# A helical minibinder against intersectin-2-like

The target is intersectin-2-like, from Euteleostomi.

Target sequence: LGPPASPGSRGDPRGLSGLAPFWALCPPGVPFVFLTAGHFSLLPARSQKSSGIGRLMVHVIEASELKACKPNGKSNPYCEVSLGSQSFSTRTLPDTLNPKWNFNCQFFIRDLRHDVLCLTLFDRDHFSPDDFLGRTEIPVATIRTEQEGRGPSTRRLLLHEVPTGEVWVRLDLQLFEQKSLP

Starting binder: MSEIDELLDEIEDIQEAAISFVFDQMEYVSKHVSGGERDAAMDELEELKNRLAKIFRELERRLSQ

Computed backbone of the complex, before any changes:
Amino acid sequence: LGPPASPGSRGDPRGLSGLAPFWALCPPGVPFVFLTAGHFSLLPARSQKSSGIGRLMVHVIEASELKACKPNGKSNPYCEVSLGSQSFSTRTLPDTLNPKWNFNCQFFIRDLRHDVLCLTLFDRDHFSPDDFLGRTEIPVATIRTEQEGRGPSTRRLLLHEVPTGEVWVRLDLQLFEQKSLP
Amino acid sequence: MSEIDELLDEIEDIQEAAISFVFDQMEYVSKHVSGGERDAAMDELEELKNRLAKIFRELERRLSQ
């Protein structure tokens, strides 16, 4: 339809409420999902992808007793949070072995049986490559089973491949299609 | 470095809101759209989420120097 064709007026962040949601780019009266579906009607093979079943909300609260990587007995830790090909990263906190990030991220869950959440901690250094501070993994199937028993909860995860360290997270798995388990 | 910390706080707030919005759309699609249109919409939403996540990860990395 004719009115939405103005080239400079749509989706401009400087003219609309800061970070305007991308649905503000849709023509009036057309749900966002129909625009995306129509746009991708020319993309073969995408119908093969399995539909997502939910999201995993991850709150990376803090870590403690991290390995010291600097001569002053401290580190500049940050945490990479990954699941499959998706990753997020916390900020780097300087000069601490007990960083408190309080970082939130969310992951698309496709396969409860095979998806694994991975947290990998690094020391950021100005003068050398980042050092490894440890890694921990938890299968989404395990998260689901424990959440079904007790609801979402804060978990302490021991860091592996290093002599010390632990990370505290809160995990909340939310399924899109109300196919509740018995 | 308080200005950088304030910027990182804002970036993390925006990331949470943007990613939550994408998942709200995915939930809508899962309930109300069917067939090939559903698959196409979910693929586009996942691609948007992936691009957003990559941008936010890179911003965190660059600003944490």

Every structure and binding effect described here is a computational prediction, not a measurement.

## Near target R91 and F88

The first step edits the starting binder, our initial template, with L8D, and its predicted hold on the target is much weaker. In the template, L8 on the first helix lies against target R91; the variant has no reliable docked model. Aspartate might seem a natural partner for arginine, but it probably sacrifices nonpolar contact and crowds negative charge beside binder D9 and E12, which already pair with R91.

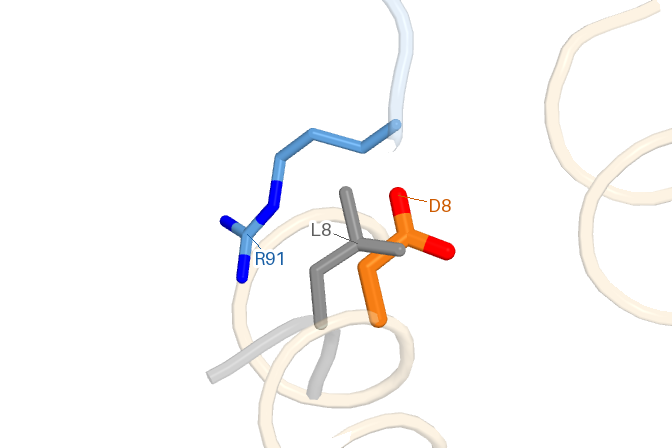
L8D beside target R91, with the old side chain gray, the new one orange and target residues blue. Here and below, any dashes link polar atoms that lie close in one sampled model; the text counts only contacts that most of the models share.

The binder with A53E is predicted to underperform the template. A53, on the second helix, rests against target F88, whereas the glutamate finds no lasting partner and the binder docks differently. A small nonpolar group probably suits that aromatic surface better than a longer, charged one.

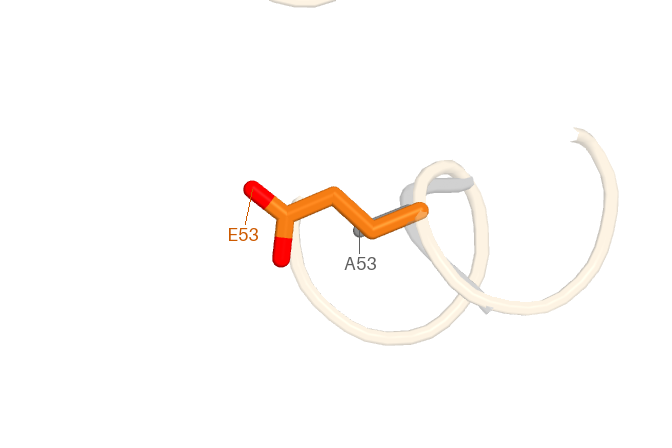
A53E, with the old binder laid onto the new pose and no target residue close enough to draw.

## Around target F108

Introducing F23Y and M42Q lowers predicted binding. Binder F23 sits among target R55, Q106, F107, F108 and F176, and binder M42 also touches the last two. The variant cannot be placed with confidence. Both edits bring polar groups into a largely aromatic patch, where shedding water could be costly, but either might be responsible.

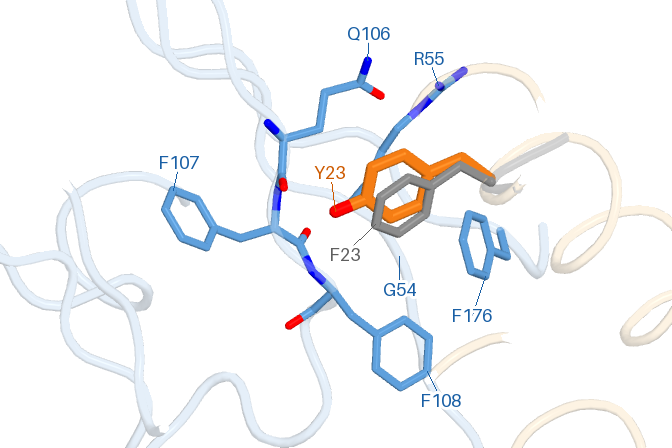
F23Y, with the variant laid onto the earlier pose, among target R55, Q106, F107, F108 and F176.

D43N, applied to the same template, yields a much looser binder in the prediction. D43, on the second helix, only grazes target R46, and the variant has no dependable pose. So slight a contact does not explain the loss, though the negative charge may matter near target R46, K49 and R110.

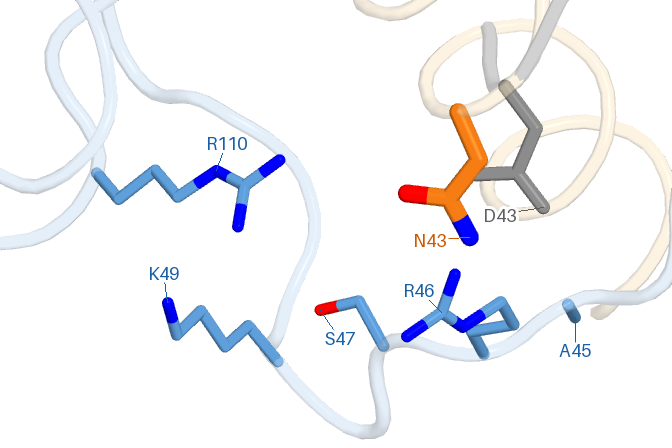
D43N near target A45, R46, S47, K49 and R110.

M42F with K54Q is predicted to render the binder more potent, and this variant becomes the template. Where M42 touched target F108 and F176, the phenylalanine lies against I53 and F108, plausibly filling that hydrophobic space better. Binder position 54 has no persistent contact before or after.

The pose shifts as well. Binder S30 and K31 gain hydrogen bonds to the target backbone at E177 and K179, while binder E12, Q15 and F23 lose packing against target F103, F88 and F176, respectively. F42 is the likelier cause, but the two edits are not separated.

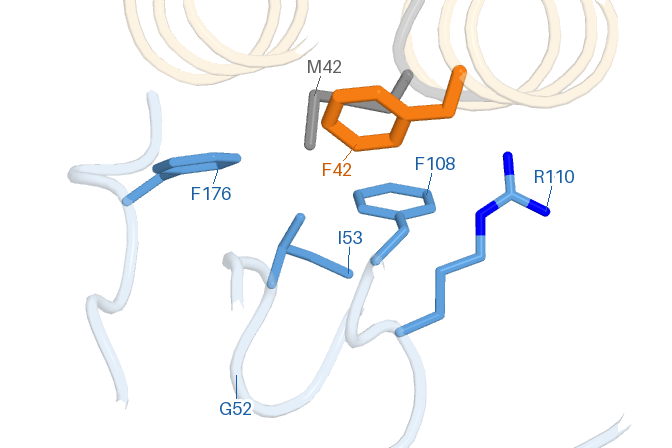
M42F among target G52, I53, F108, R110 and F176.

## The first helix and its surroundings

In the Y28I variant, the modelled hold on the target is far weaker, with no convincing pose. Binder Y28 has no stable target contact in the template, so the contacts offer no explanation. A beta-branched residue may be less comfortable in this helix.

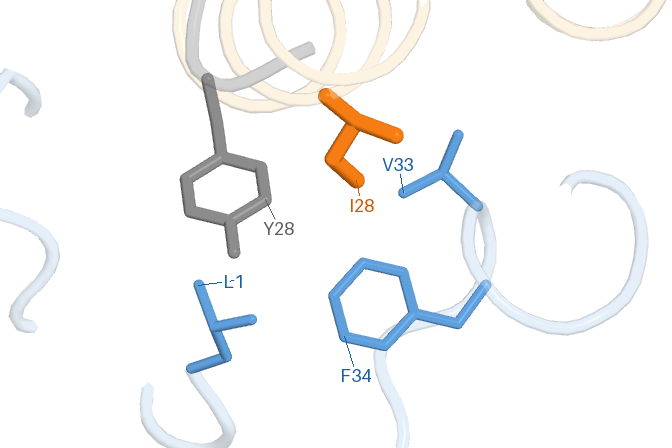
Y28I, with the variant laid onto the earlier pose, near target L1, V33 and F34.

The binder with L8M, E16Q, M26F and E46R falls far short of the template in predicted binding, and its placement is uncertain. In the template, L8 meets target R91, E16 brushes N104 and Q106, M26 lies on F108 and F176, and E46 also touches F108. A rigid ring at 26 could crowd the aromatic patch, and arginine at 46 could repel target R110, but neither is tested alone.

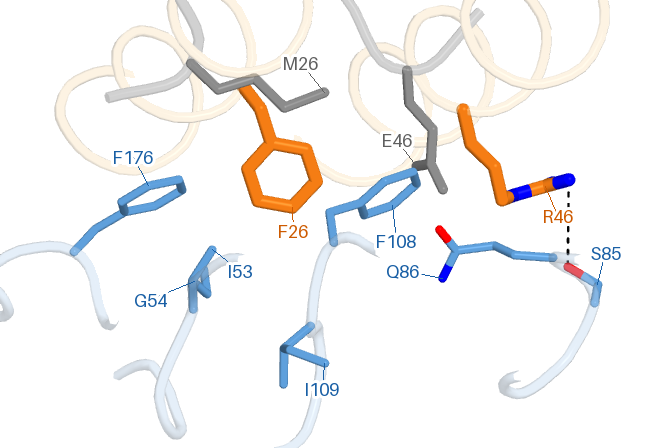
M26F and E46R near target I53, Q86, F108 and F176.

Introducing L8D, E16V, E27L and A40F sharply lowers predicted binding, again without a trustworthy pose. The edits alter contacts with target R91, N104 and Q106, F176, and F40, respectively. L8D was damaging alone on the starting binder and may suffice here, so we learn little about the other three.

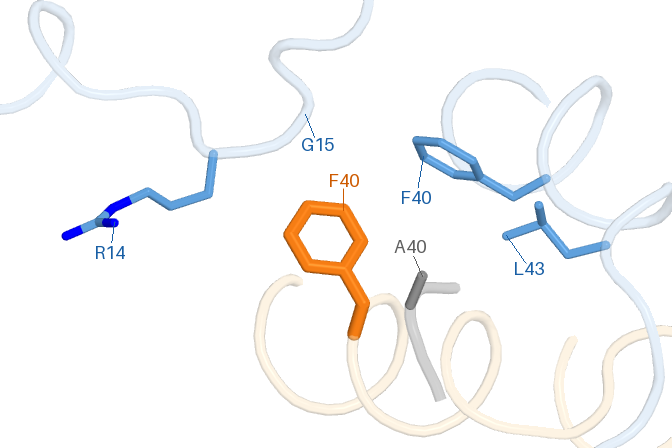
A40F near target R14, G15, F40 and L43.

K31R yields a binder predicted to be about equivalent to the template, and it is not kept. K31, late in the first helix, lies against target E177 and shares a backbone hydrogen bond with it. Arginine forms a salt bridge there instead, and in the shifted pose binder E27 pairs with target R55. These gains apparently only balance what is given up.

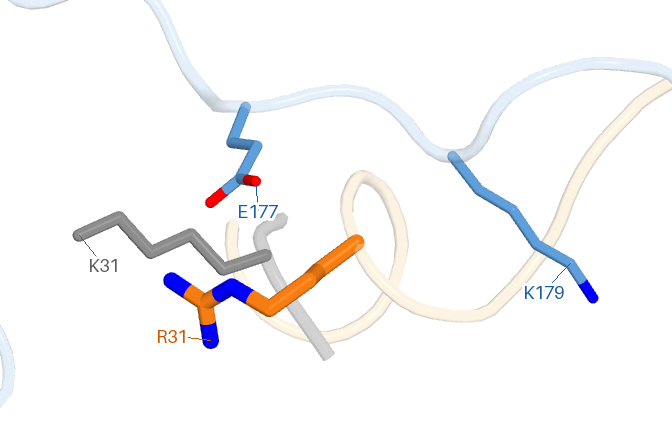
K31R beside target E177 and K179.

E16D, I19Y, E27L and L45I together are expected to make the binder far less potent, and no pose stands out. In the template, I19 rests on target Q106 and E27 on F176, while E16 skims N104 and Q106, and L45 skims F32. Tyrosine may be too bulky at 19, and aspartate and isoleucine favor helices less than the residues they replace, but the cause is unresolved.

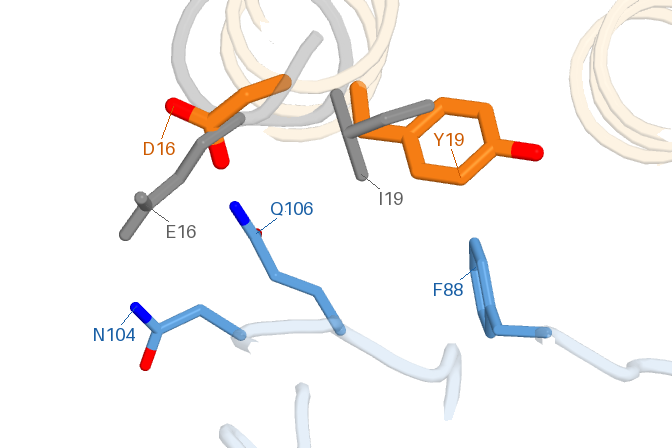
I19Y and E16D near target F88, N104 and Q106.

In the variant with Q15R, S20D, K31R and E44L, the predicted hold is much stronger, and all four edits pass into the template. Q15 only brushed target F88, whereas R15 lies on F103 and hydrogen-bonds to the backbone of N104. Arginine suits such a site, offering both a flat group for the ring and hydrogen-bond donors.

Binder D20 keeps the serine's hydrogen bond to target Q106, R31 pairs with E177, and position 44 still has no steady partner. Binder L8 also gains a backbone hydrogen bond to target R91, and E27 a salt bridge to R55. Since K31R alone changed little, the gain presumably needs at least one other edit, with R15 an attractive but unproven candidate.

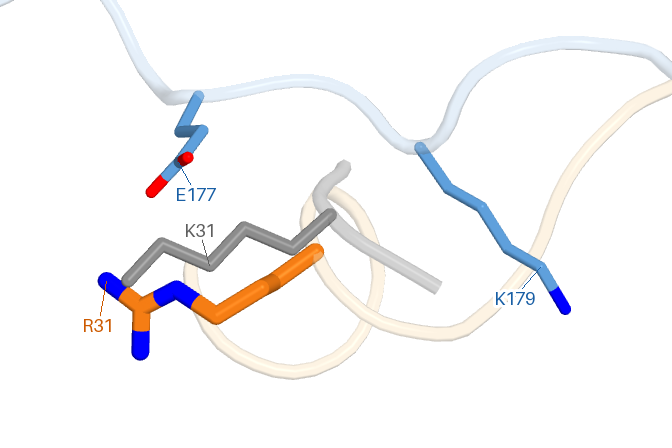
K31R, within the combined variant, beside target E177 and K179.

The binder with E16D and L45F is predicted to do far worse than this template. The shorter acid at 16 loses a marginal contact with target N104, and F45 gains only a glancing one with target F32. More telling, the pose shifts and binder L8, D9 and E12 all lose their polar links to target R91. That probably accounts for the drop, whichever edit causes it.

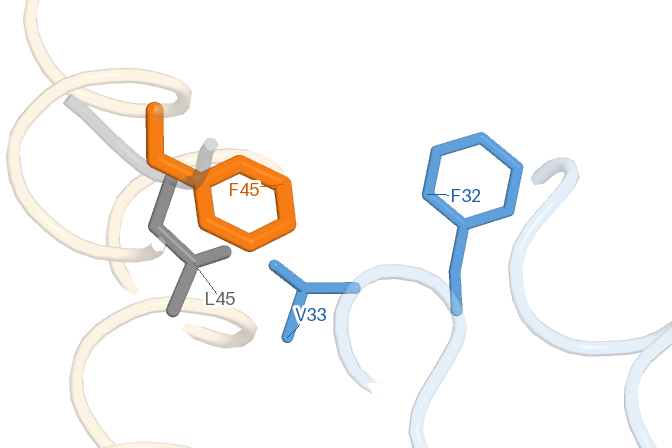
L45F near target F32 and V33.

Introducing L8F, D20Y, F23Y and Y28A greatly reduces predicted binding and leaves the docking unresolved. In the template, L8 engages target R91, D20 bonds to Q106, F23 nestles among R55 and Q106 to F108, and Y28 just reaches P31. Three larger side chains may crowd this face. This is another loss involving F23Y, though again in company.

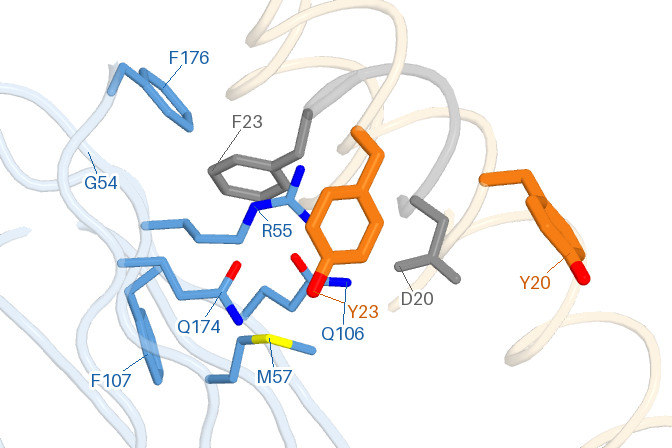
F23Y and D20Y, with the variant laid onto the earlier pose, near target R55, Q106, F107 and F176.

## The second helix and the interface edges

E46L yields a tighter binder in the model and is carried forward. E46 touches target F108 and forms a salt bridge with R110; leucine gives up the bridge and lies against both Q86 and F108. Meanwhile binder D39 takes up R110, through a salt bridge and a backbone hydrogen bond, and binder R38 bonds to target Q178. The likely benefit is a nonpolar neighbor for F108 while R110 keeps an acidic partner.

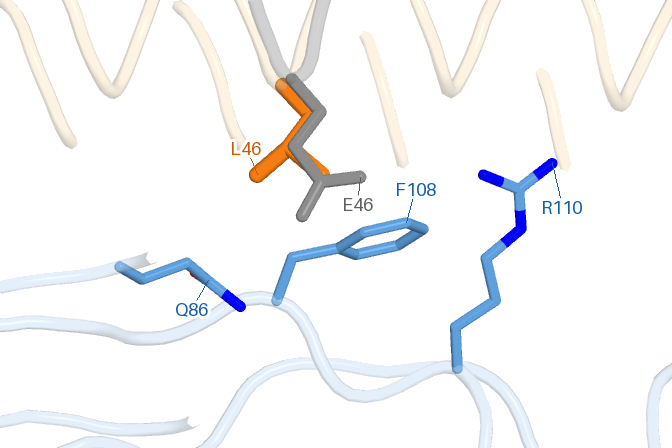
E46L among target Q86, F108 and R110.

L8V with R57K is expected to leave the binder about as potent as the template, which stays. Valine lies against target R91 in place of the backbone hydrogen bond made by L8. Lysine preserves the contacts of R57 with target S87 and S89 and adds a salt bridge to E80. Both positions seem to tolerate conservative edits, although opposing effects could cancel.

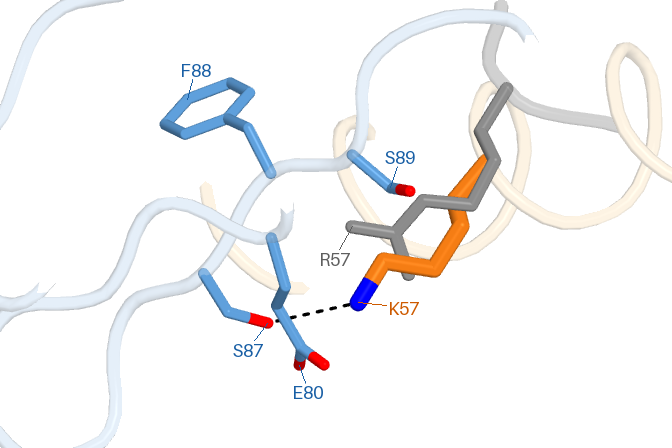
R57K near target E80, S87, F88 and S89.

In the variant with E12A, R31Q, V33A and R38V, the computed hold is far weaker. A12 cannot keep the salt bridge to target R91, Q31 scarcely reaches E177, A33 loses a faint contact with K179, and V38 cannot bond to Q178. The shifted pose also costs binder S30 and H32 their backbone bonds to target K179, and D39 its backbone bond to R110. New contacts with target N104, R55 and F176 apparently cannot offset losses at both ends of the interface.

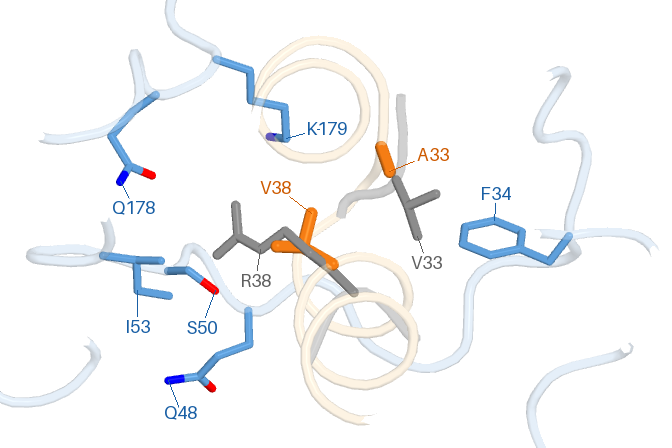
R38V and V33A near target F34, Q48, I53, Q178 and K179.

The binder with D20Y, F42I, L46H and L48R is predicted to underperform the template by a wide margin, with no credible pose. In the template, D20 bonds to target Q106, F42 lies among I53, F108 and R110, L46 covers Q86 and F108, and L48 grazes F22. A smaller residue at 42 and a more polar one at 46 plausibly weaken the packing around F108, though the other edits may contribute.

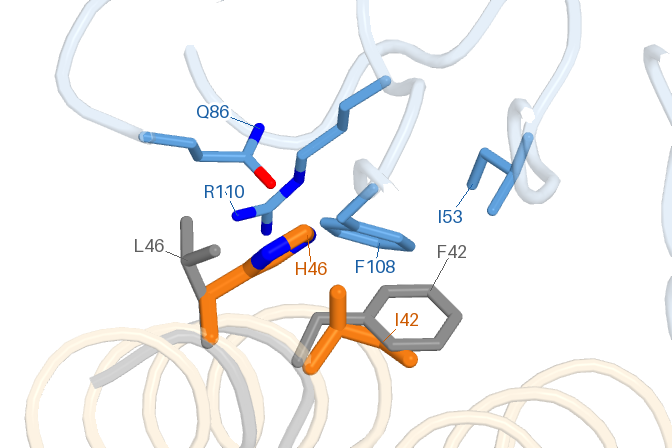
L46H and F42I, with the variant laid onto the earlier pose, near target I53, Q86, F108 and R110.

## What the target wants

The best design is the template reached with E46L, which also carries Q15R, S20D, K31R, M42F, E44L and K54Q. It is predicted to bind far better than the starting binder, through a confidently modelled interface.

Final binder: MSEIDELLDEIEDIREAAIDFVFDQMEYVSRHVSGGERDAAFDLLLELKNRLAQIFRELERRLSQ

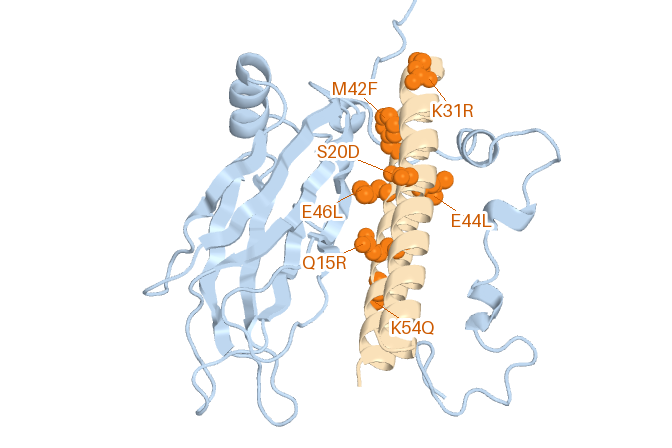
The final complex, with the target pale blue, the binder pale orange and side chains that differ from the start as orange spheres.

The predictions favor a hydrophobic center around target F108, made of binder F23, M26, F42 and L46, with I19 and a small A53 against target F88. Of these, only leucine at 46 is shown to help by an edit of its own.

Around that center they favor complementary polar groups. Binder acids at 9 and 12 meet target R91, those at 24 and 27 meet R55, and those at 39 and 43 meet R110. Binder R15 reaches target F103 and N104, position 20 hydrogen-bonds to Q106, and either arginine or lysine at 57 serves S87 and S89. Binder residues 30 to 32 and R38 hold the target loop from E177 to K179.

The clearest things to avoid are aspartate at binder position 8, glutamate at 53, asparagine at 43 and isoleucine at 28, the last two despite little contact when tested. Polar replacements in the hydrophobic center and edits that disturb the R91 salt bridges also look unfavorable, though that evidence comes from combined edits.